# Minibinder mutants against an HK97 gp10 family phage protein

The target was the HK97 gp10 family phage protein from Syntrophorhabdus sp. PtaU1.Bin153, possibly a single domain of it.

Target sequence: MSRIDFWDVKPLNQEIMRNGMKRLRKAGGVVKSKARSKCPVGTLSRPMYKTGRYAGQYWTARDAGALKKSIRVVEKHGGEAGGYITIRAGQLEIRVYSGTAKVYYAQIVEFYTPYLRPALNASKSRILSIMQNG

Starting minibinder: MKKLKKIAKEFKKKQPKFIIELLKEKVKKLGRDPTEEDKKQISKEVIEDLLKIYAKHPYPYIGGEEDEQ

The two are predicted to dock like this:
């Protein structure tokens, strides 16, 4: 009788993990793209800061699109700054982040003008299709 | 959320055994000694079966800091 030895389980397990992560990356990309399309982009109107001369804040606010550009798919998320959503499949996970240490206002913007959560919700059927079919 | 992390840990722990069980089941259903082509096909089927199981979890999840532990 054939035994498990000639069917080495380790390469099969590795291929499942690799393929699963490939599907998750694609699903994360769908959410990232949708989130970028929903993300508010700052206007040219000057923000009014009354304390601290802001500073880095007011010239940082001139960086229109910085929040949109910060939206990214992350596989290994130790130490990443920003807000995020997580997509899990079995023991695998991936995150879509928005914001950075410099673009510190990502979660404030999400609270008033959601973009990550609606992107995730709008992508649910596409995510399931990717995870089921590739 | 804690339920989903527990499920993920159980997947990691049990996946090699689950692969073995699927391989045994598919060889049993074959009803003969597998050829090299049979082995390729069965391996492909086991991979897809597990990926479909992954797809049956509630997707997607909105997470926070709870999985940094």
């Amino acid at each position: 009788m054939s035994r498990i030895d000639f069917w080495d389980v380790k390469p099969l397990n590795q291929e499942i993990m690799r393929n699963g992560m490939k599907r998750l990356r694609k699903a994360g990309g769908v959410v990232k793209s949708k989130a970028r399309s929903k993300c508010p982009v700052g206007t040219l109107s000057r923000p009014m800061y009354k304390t601290g001369r802001y500073a880095g804040q007011y010239w940082t606010a001139r960086d229109a699109g910085a929040l949109k550009k910060s939206i990214r798919v992350v596989e290994k998320h130790g130490g990443e700054a920003g807000g995020y959503i997580t997509i899990r499949a079995g023991q695998l996970e991936i995150r879509v982040y928005s914001g950075t240490a410099k673009v510190y206002y990502a979660q404030i913007v999400e609270f008033y003008t959601p973009y990550l959560r609606p992107a995730l919700n709008a992508s649910k059927s596409r995510i399931l299709s990717i995870m089921q079919n590739g | 959320m804690k339920k989903l992390k527990k499920i993920a840990k159980e997947f990691k722990k049990k996946q090699p055994k689950f692969i073995i069980e699927l391989l045994k089941e598919k060889v049993k259903k074959l009803g003969r000694d597998p050829t090299e082509e049979d082995k390729k096909q069965i391996s492909k089927e086991v991979i897809e079966d597990l990926l479909k199981i992954y797809a049956k979890h509630p997707y997607p999840y909105i997470g926070g800091e709870e999985d940094e532990q």

All structures and binding effects here were computed, and only experiments could confirm them.

## The second helix and the tail

The first mutant carried p.Ala55Arg, in the binder's second helix, where alanine lay against target Met131 and Gln132. The modelled interaction got weaker than in the starting design, which remained the reference (the best design so far). The mutant could not be placed reliably on the target. A long, charged side chain probably fitted poorly where a methyl group had sufficed.

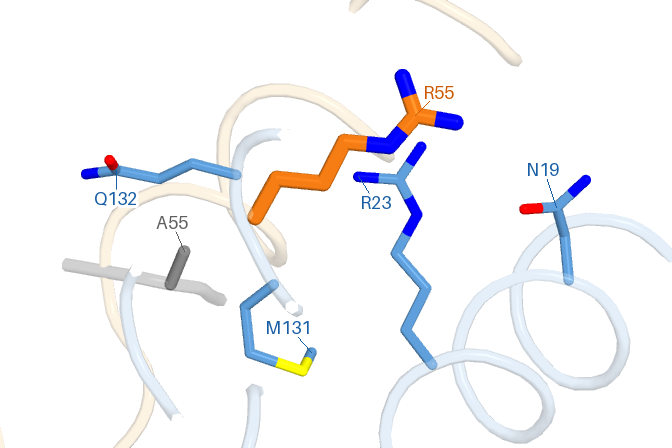
Binder p.Ala55Arg near target Met131 and Gln132, with the old side chain in gray, the new one in orange and target residues in blue. Throughout, dashed lines are the polar contacts of just the one model drawn; a bond that most other predictions lack is treated as absent in the text.

One turn earlier, p.Leu51Val changed a leucine that rested on target Asn19 and Arg23. This was computed to be highly unfavorable, and no dependable binding arrangement emerged. Valine is shorter and less suited to helices, so it may have both fallen short of the target and unsettled the binder.

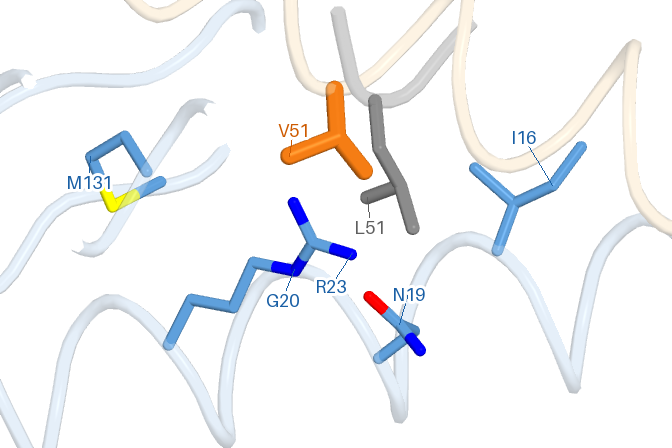
Binder p.Leu51Val with target Ile16, Asn19 and Arg23.

In the binder's tail, p.Asp67Glu lengthened an acidic residue that only grazed target Tyr84 and Thr86. The mutant came out about level in the prediction and was not kept. Glu67 formed a hydrogen bond to target Thr86 and salt bridges with Arg88 and Arg95, while binder Val46 gained contact with target Leu12. Polar contacts on a mobile tail may barely repay the cost of shedding water and holding still.

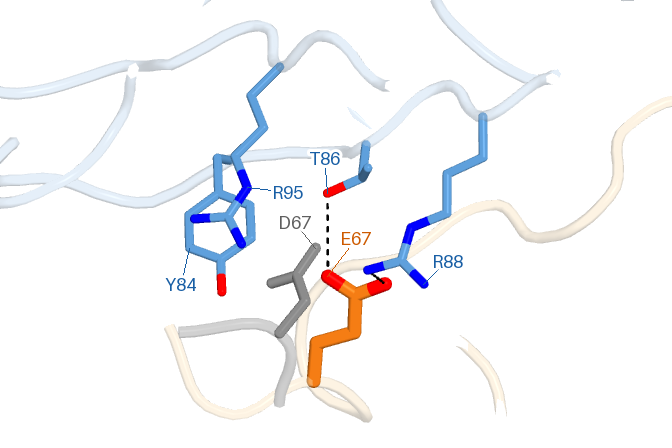
Binder p.Asp67Glu with target Tyr84, Thr86, Arg88 and Arg95, the old binder laid onto the new pose.

## The first helix

The mutation p.Leu23Phe put an aromatic ring in place of a binder leucine that nestled against target Trp7 and Leu12. The modelled interface deteriorated sharply, and the mutant's position on the target became uncertain. Both residues are hydrophobic, so shape was the likely problem: a broad, rigid ring may not fit where leucine did.

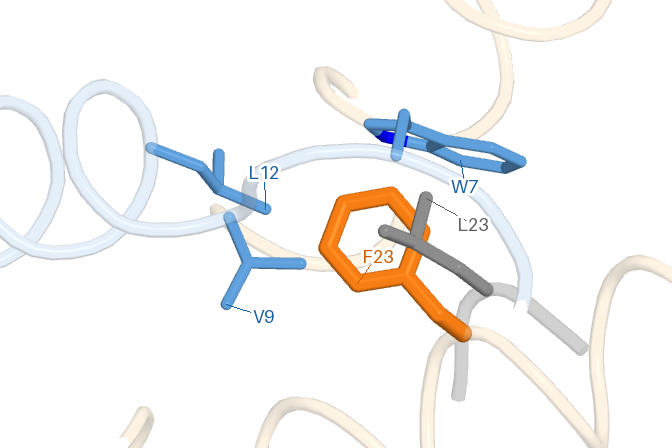
Binder p.Leu23Phe with target Trp7, Val9 and Leu12.

The next mutant combined p.Gln15Gly and p.Ile20Tyr. Binder Gln15 had hydrogen-bonded to target Asn13 and Gln91, and binder Ile20 had touched target Ile4 and Val9. The pair came out behind in the prediction, without a trustworthy pose. Glycine removes the bonding amide and tends to loosen helices, while tyrosine adds bulk at a small hydrophobic patch; either or both could have been responsible.

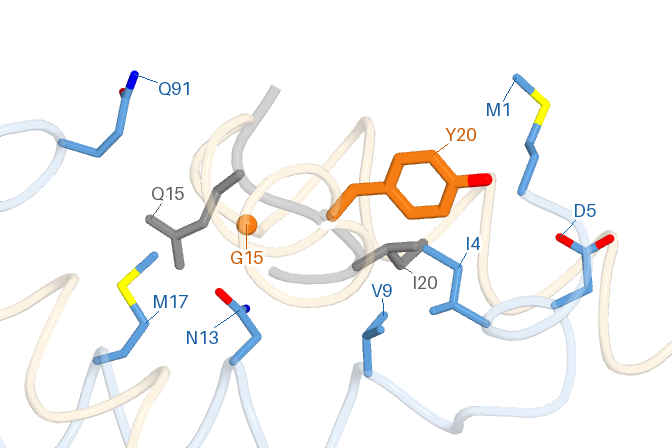
Binder p.Gln15Gly and p.Ile20Tyr with target Ile4, Val9, Asn13 and Gln91.

## The strand and the tail

With p.Glu68Gln, the binder's tail lost a negative charge at a residue that had brushed target Tyr84 and Arg95. The modelled interaction was essentially unchanged, so the reference stood. Gln68 hydrogen-bonded to the backbone of target Tyr84, and binder Glu65 gained a salt bridge with target Arg117. Again, added polar contacts in the tail brought no clear predicted benefit.

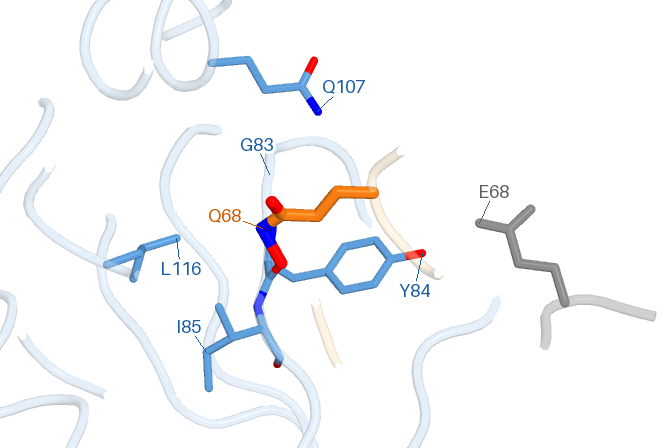
Binder p.Glu68Gln with target Tyr84 and Ile85, the old binder laid onto the new pose.

In the binder's strand, p.Ile62Leu swapped an isoleucine that leaned on target Leu120 for its isomer. The modelled interface improved, and this mutant became the reference. Leu62 held no consistent contact with the target in this model, so the contacts did not explain the gain. Moving the side chain's branch away from the backbone may have let the strand settle differently.

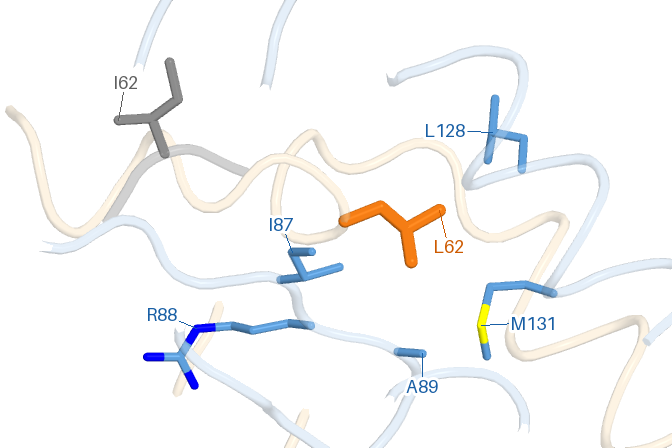
Binder p.Ile62Leu with target Ile87, Arg88, Ala89 and Leu128, the old binder laid onto the new pose.

## Around the target's Gly90–Gln91 loop

Two aromatic binder residues changed together in p.Phe11Val and p.Tyr54Phe. Phe11 had covered target Gly90 and Gln91, while Tyr54 had lain against target Ile16, Ala89, Gly90 and Leu92 and hydrogen-bonded to Gln91. The modelled interaction got much weaker. Val11 reached only Gln91, and Phe54 kept Ile16, Ala89 and Gly90 but lost Leu92 and the hydrogen bond. The loop was probably held less snugly, though the two mutations' shares could not be separated.

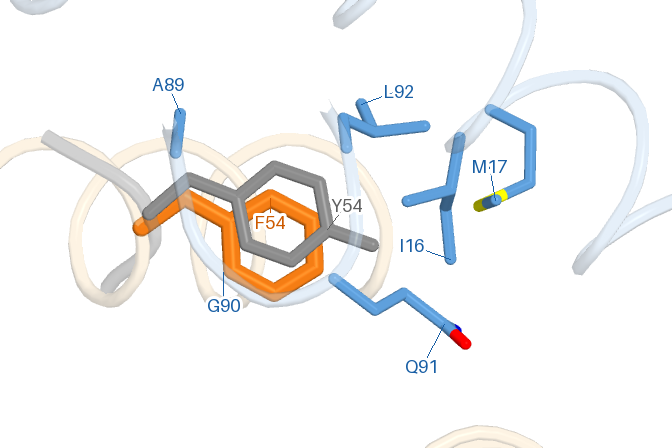
Binder p.Tyr54Phe with target Ile16, Ala89, Gly90, Gln91 and Leu92.

A single mutation, p.Phe11Asp, then replaced the binder ring over target Gly90 and Gln91 with a small acid. It was computed to be unfavorable. Asp11 scarcely reached either residue, and binder Tyr54 lost contact with target Ile16. Glycine leaves a flat stretch of backbone exposed, which a ring can presumably cover better than aspartate or valine.

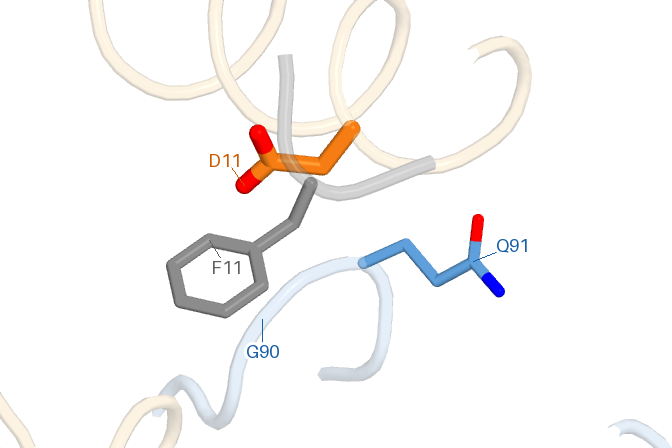
Binder p.Phe11Asp with target Gly90 and Gln91.

Next door, p.Lys12Ala shortened a binder lysine that lay along target Gln91. This mutant came out behind the reference in the prediction. Ala12 still touched Gln91, but binder Phe11 no longer did, and binder Ile20 and Lys24 both lost target Ile4. Losses spread so far along the first helix suggested that its seating had shifted.

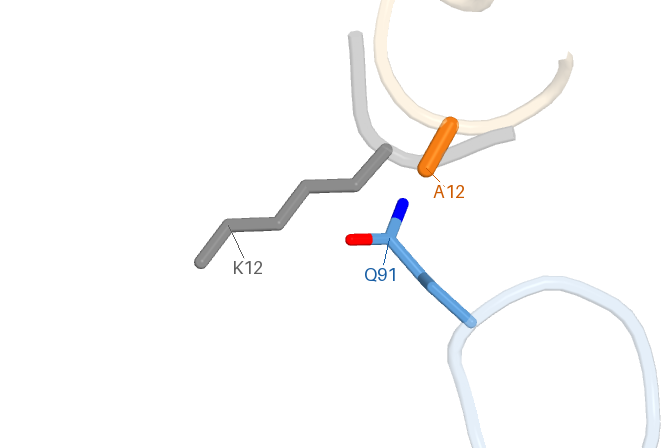
Binder p.Lys12Ala with target Gln91.

## The helical pair and its connecting loop

The mutation p.Gly31Asp fell in the loop between the binder's helices, at a glycine with no lasting target contact. The modelled interface deteriorated. Asp31 also stayed clear of the target, although neighboring binder Arg32 gained a backbone hydrogen bond to target Arg3. The contacts did not account for the loss; the turn may rely on backbone angles that glycine adopts most easily.

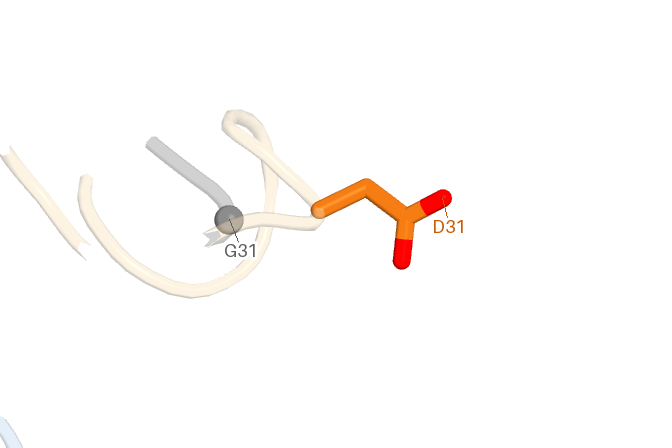
Binder p.Gly31Asp, with no target residue close enough to be drawn.

In the first helix, p.Ile19Tyr altered a binder residue surrounded by target Val9, Leu12, Asn13 and Ile16. The mutant came out far behind in the prediction, and no convincing complex was found. This largely hydrophobic site probably lacked room for a long ring with a polar tip.

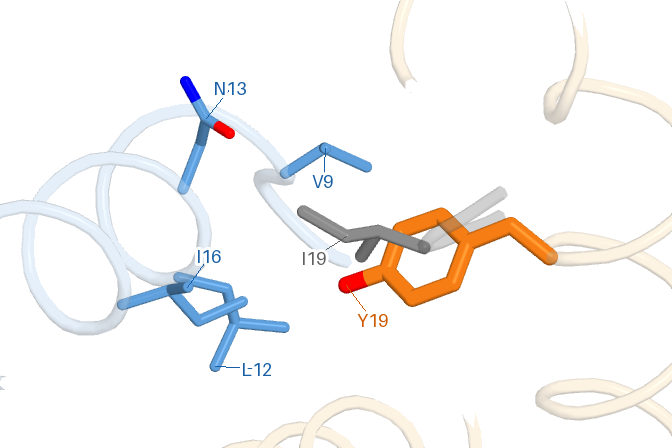
Binder p.Ile19Tyr with target Val9, Leu12, Asn13 and Ile16, the mutant laid onto the earlier design's pose.

Binder Lys12, the residue beside target Gln91, was changed again in p.Lys12Tyr. The modelled interaction became far weaker. Tyr12 kept the Gln91 contact, but binder Phe11 came away from target Gly90 and Gln91, and binder Gln15 lost its hydrogen bond to Gln91. Since both alanine and tyrosine disturbed other contacts, lysine's slender, flexible chain may have been what kept its neighbors in place.

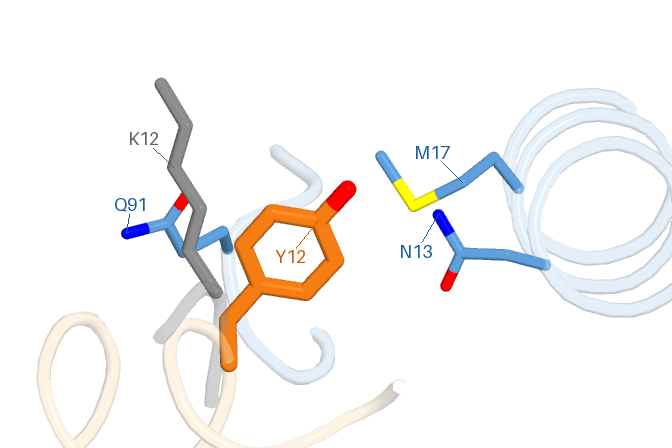
Binder p.Lys12Tyr with target Asn13, Met17 and Gln91.

## The strand and the second helix

The mutation p.Leu62Val shortened the binder strand's leucine, which had no persistent target contact in the reference. It was computed to be unfavorable. Val62 lightly touched target Thr86, Arg88 and Leu120; binder Glu65 gained a salt bridge with Arg88, and binder Phe11 lost target Gln91. Valine and isoleucine both branch next to the backbone and both trailed leucine, hinting that this shape suited the position less well.

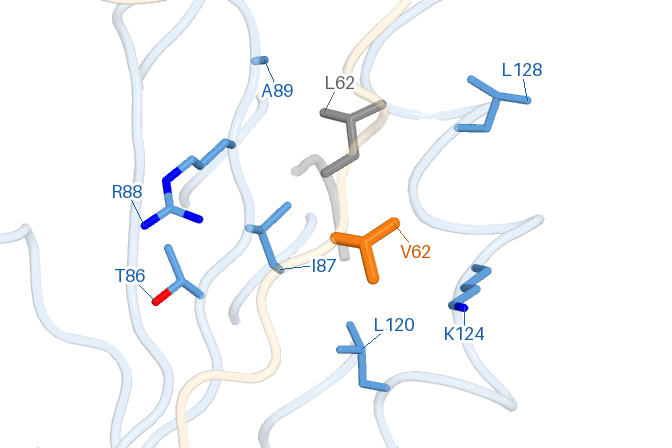
Binder p.Leu62Val with target Thr86, Arg88 and Leu120.

The mutation p.Leu51Val was then made on the reference carrying Leu62, where binder Leu51 still met target Asn19 and Arg23. The modelled interface deteriorated severely, and again the mutant found no reliable placement. The same result in both backgrounds supported a need for leucine's reach or its preference for helices.

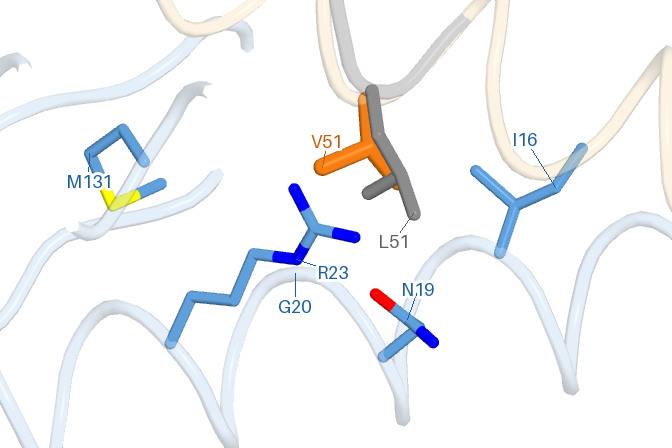
Binder p.Leu51Val with target Ile16, Asn19, Gly20 and Arg23.

Another mutant paired p.Ser43Glu in the second helix with p.Tyr61Phe in the strand. Binder Ser43 had hydrogen-bonded to target Trp7, and binder Tyr61 had rested on target Arg88. The modelled interaction got stronger, and both mutations entered the reference. Glu43 kept the hydrogen bond and also pressed against target Trp7 and Leu12. Phe61 lay on target Thr86 and Arg88, its backbone hydrogen-bonding to that of Thr86. Binder Tyr59 gained contact with target Arg88, and binder Pro60 with target Ile127. Fuller coverage of Trp7 and closer strand pairing were both plausible causes, and neither mutation could be credited alone.

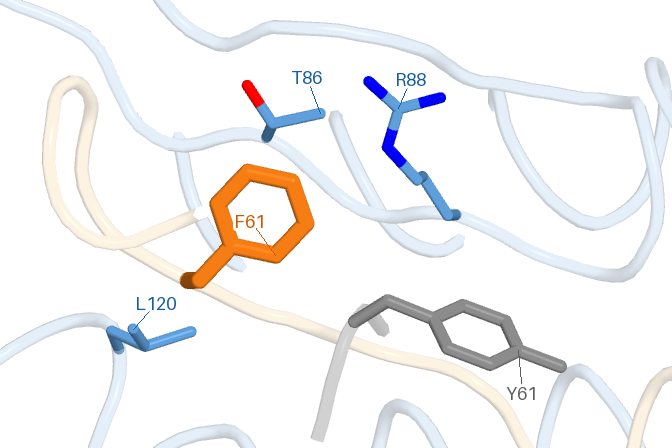
Binder p.Tyr61Phe with target Thr86, Arg88 and Leu120, the old binder laid onto the new pose.

At the start of the binder's strand, p.Pro58Leu replaced a proline that touched target Leu128. The mutant came out ahead in the prediction and became the reference. Leu58 spread across target Ile127, Leu128 and Met131, although binder Pro60 lost Ile127. Binder Tyr54 gained a hydrogen bond to target Gln91, and the backbones of binder His57 and target Gly90 formed another. Leucine probably filled the hydrophobic patch better, while removing proline's ring may have freed the backbone to pair.

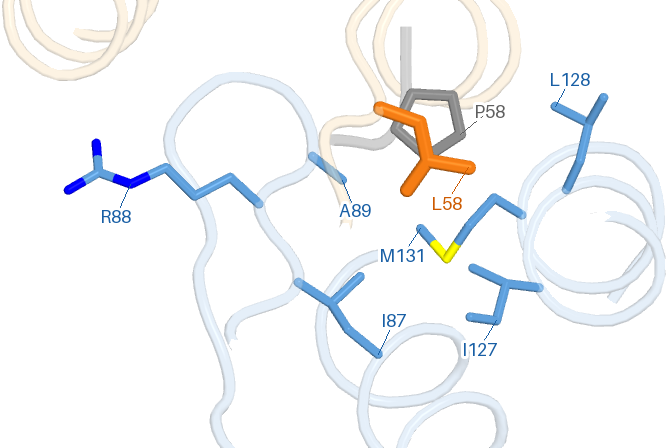
Binder p.Pro58Leu with target Ile127, Leu128 and Met131.

## What the target wants from a binder

The best design carried p.Ser43Glu, p.Pro58Leu, p.Tyr61Phe and p.Ile62Leu. It came out far ahead of the starting design in the prediction, with a confidently modelled interface.

Best design: MKKLKKIAKEFKKKQPKFIIELLKEKVKKLGRDPTEEDKKQIEKEVIEDLLKIYAKHLYPFLGGEEDEQ

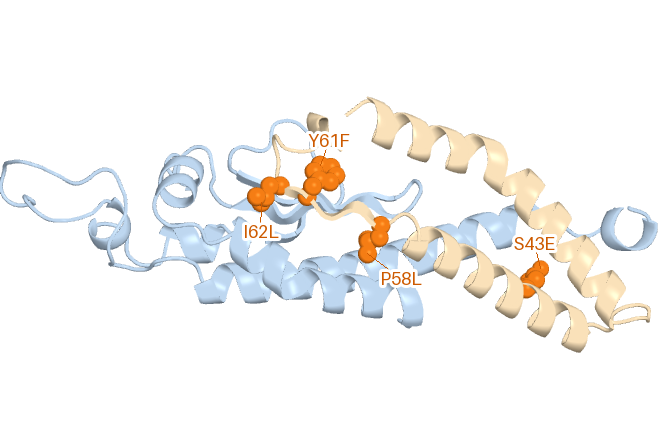
The whole final complex, with the target in pale blue, the binder in pale orange and side chains that differ from the start as orange spheres.

The predictions favored closely fitting aliphatic side chains on the binder's helices: Ile19 and Leu23 against the target surface formed by Trp7, Val9, Leu12 and Ile16, and Leu51 against target Asn19 and Arg23. Binder Ala55 did better than arginine beside target Met131. At the target's Gly90–Gln91 loop, they favored binder Phe11 and Lys12. Binder Gln15, Tyr54 and Glu43 supplied hydrogen bonds to target Asn13, Gln91 and Trp7, respectively, but were changed only in paired mutants.

The predicted gains all involved the binder's strand. In the best design, backbone hydrogen bonds joined binder His57, Tyr59, Phe61 and Gly63 to target Gly90, Arg88, Thr86 and Tyr84, respectively. Hydrophobic side chains accompanied this pairing: binder Leu58 on target Ile127, Leu128 and Met131, and binder Leu62, by then, on target Ile85, Leu116 and Arg117.

The predictions argued against aromatic rings at binder positions 12, 19 and 23, shorter side chains at 11, 12, 51 and 62, and aspartate in place of Gly31. Extra polar contacts from the tail made little difference. Overall, they favored preserving the fit of the helices and pairing a strand with the target's own, anchored by leucines.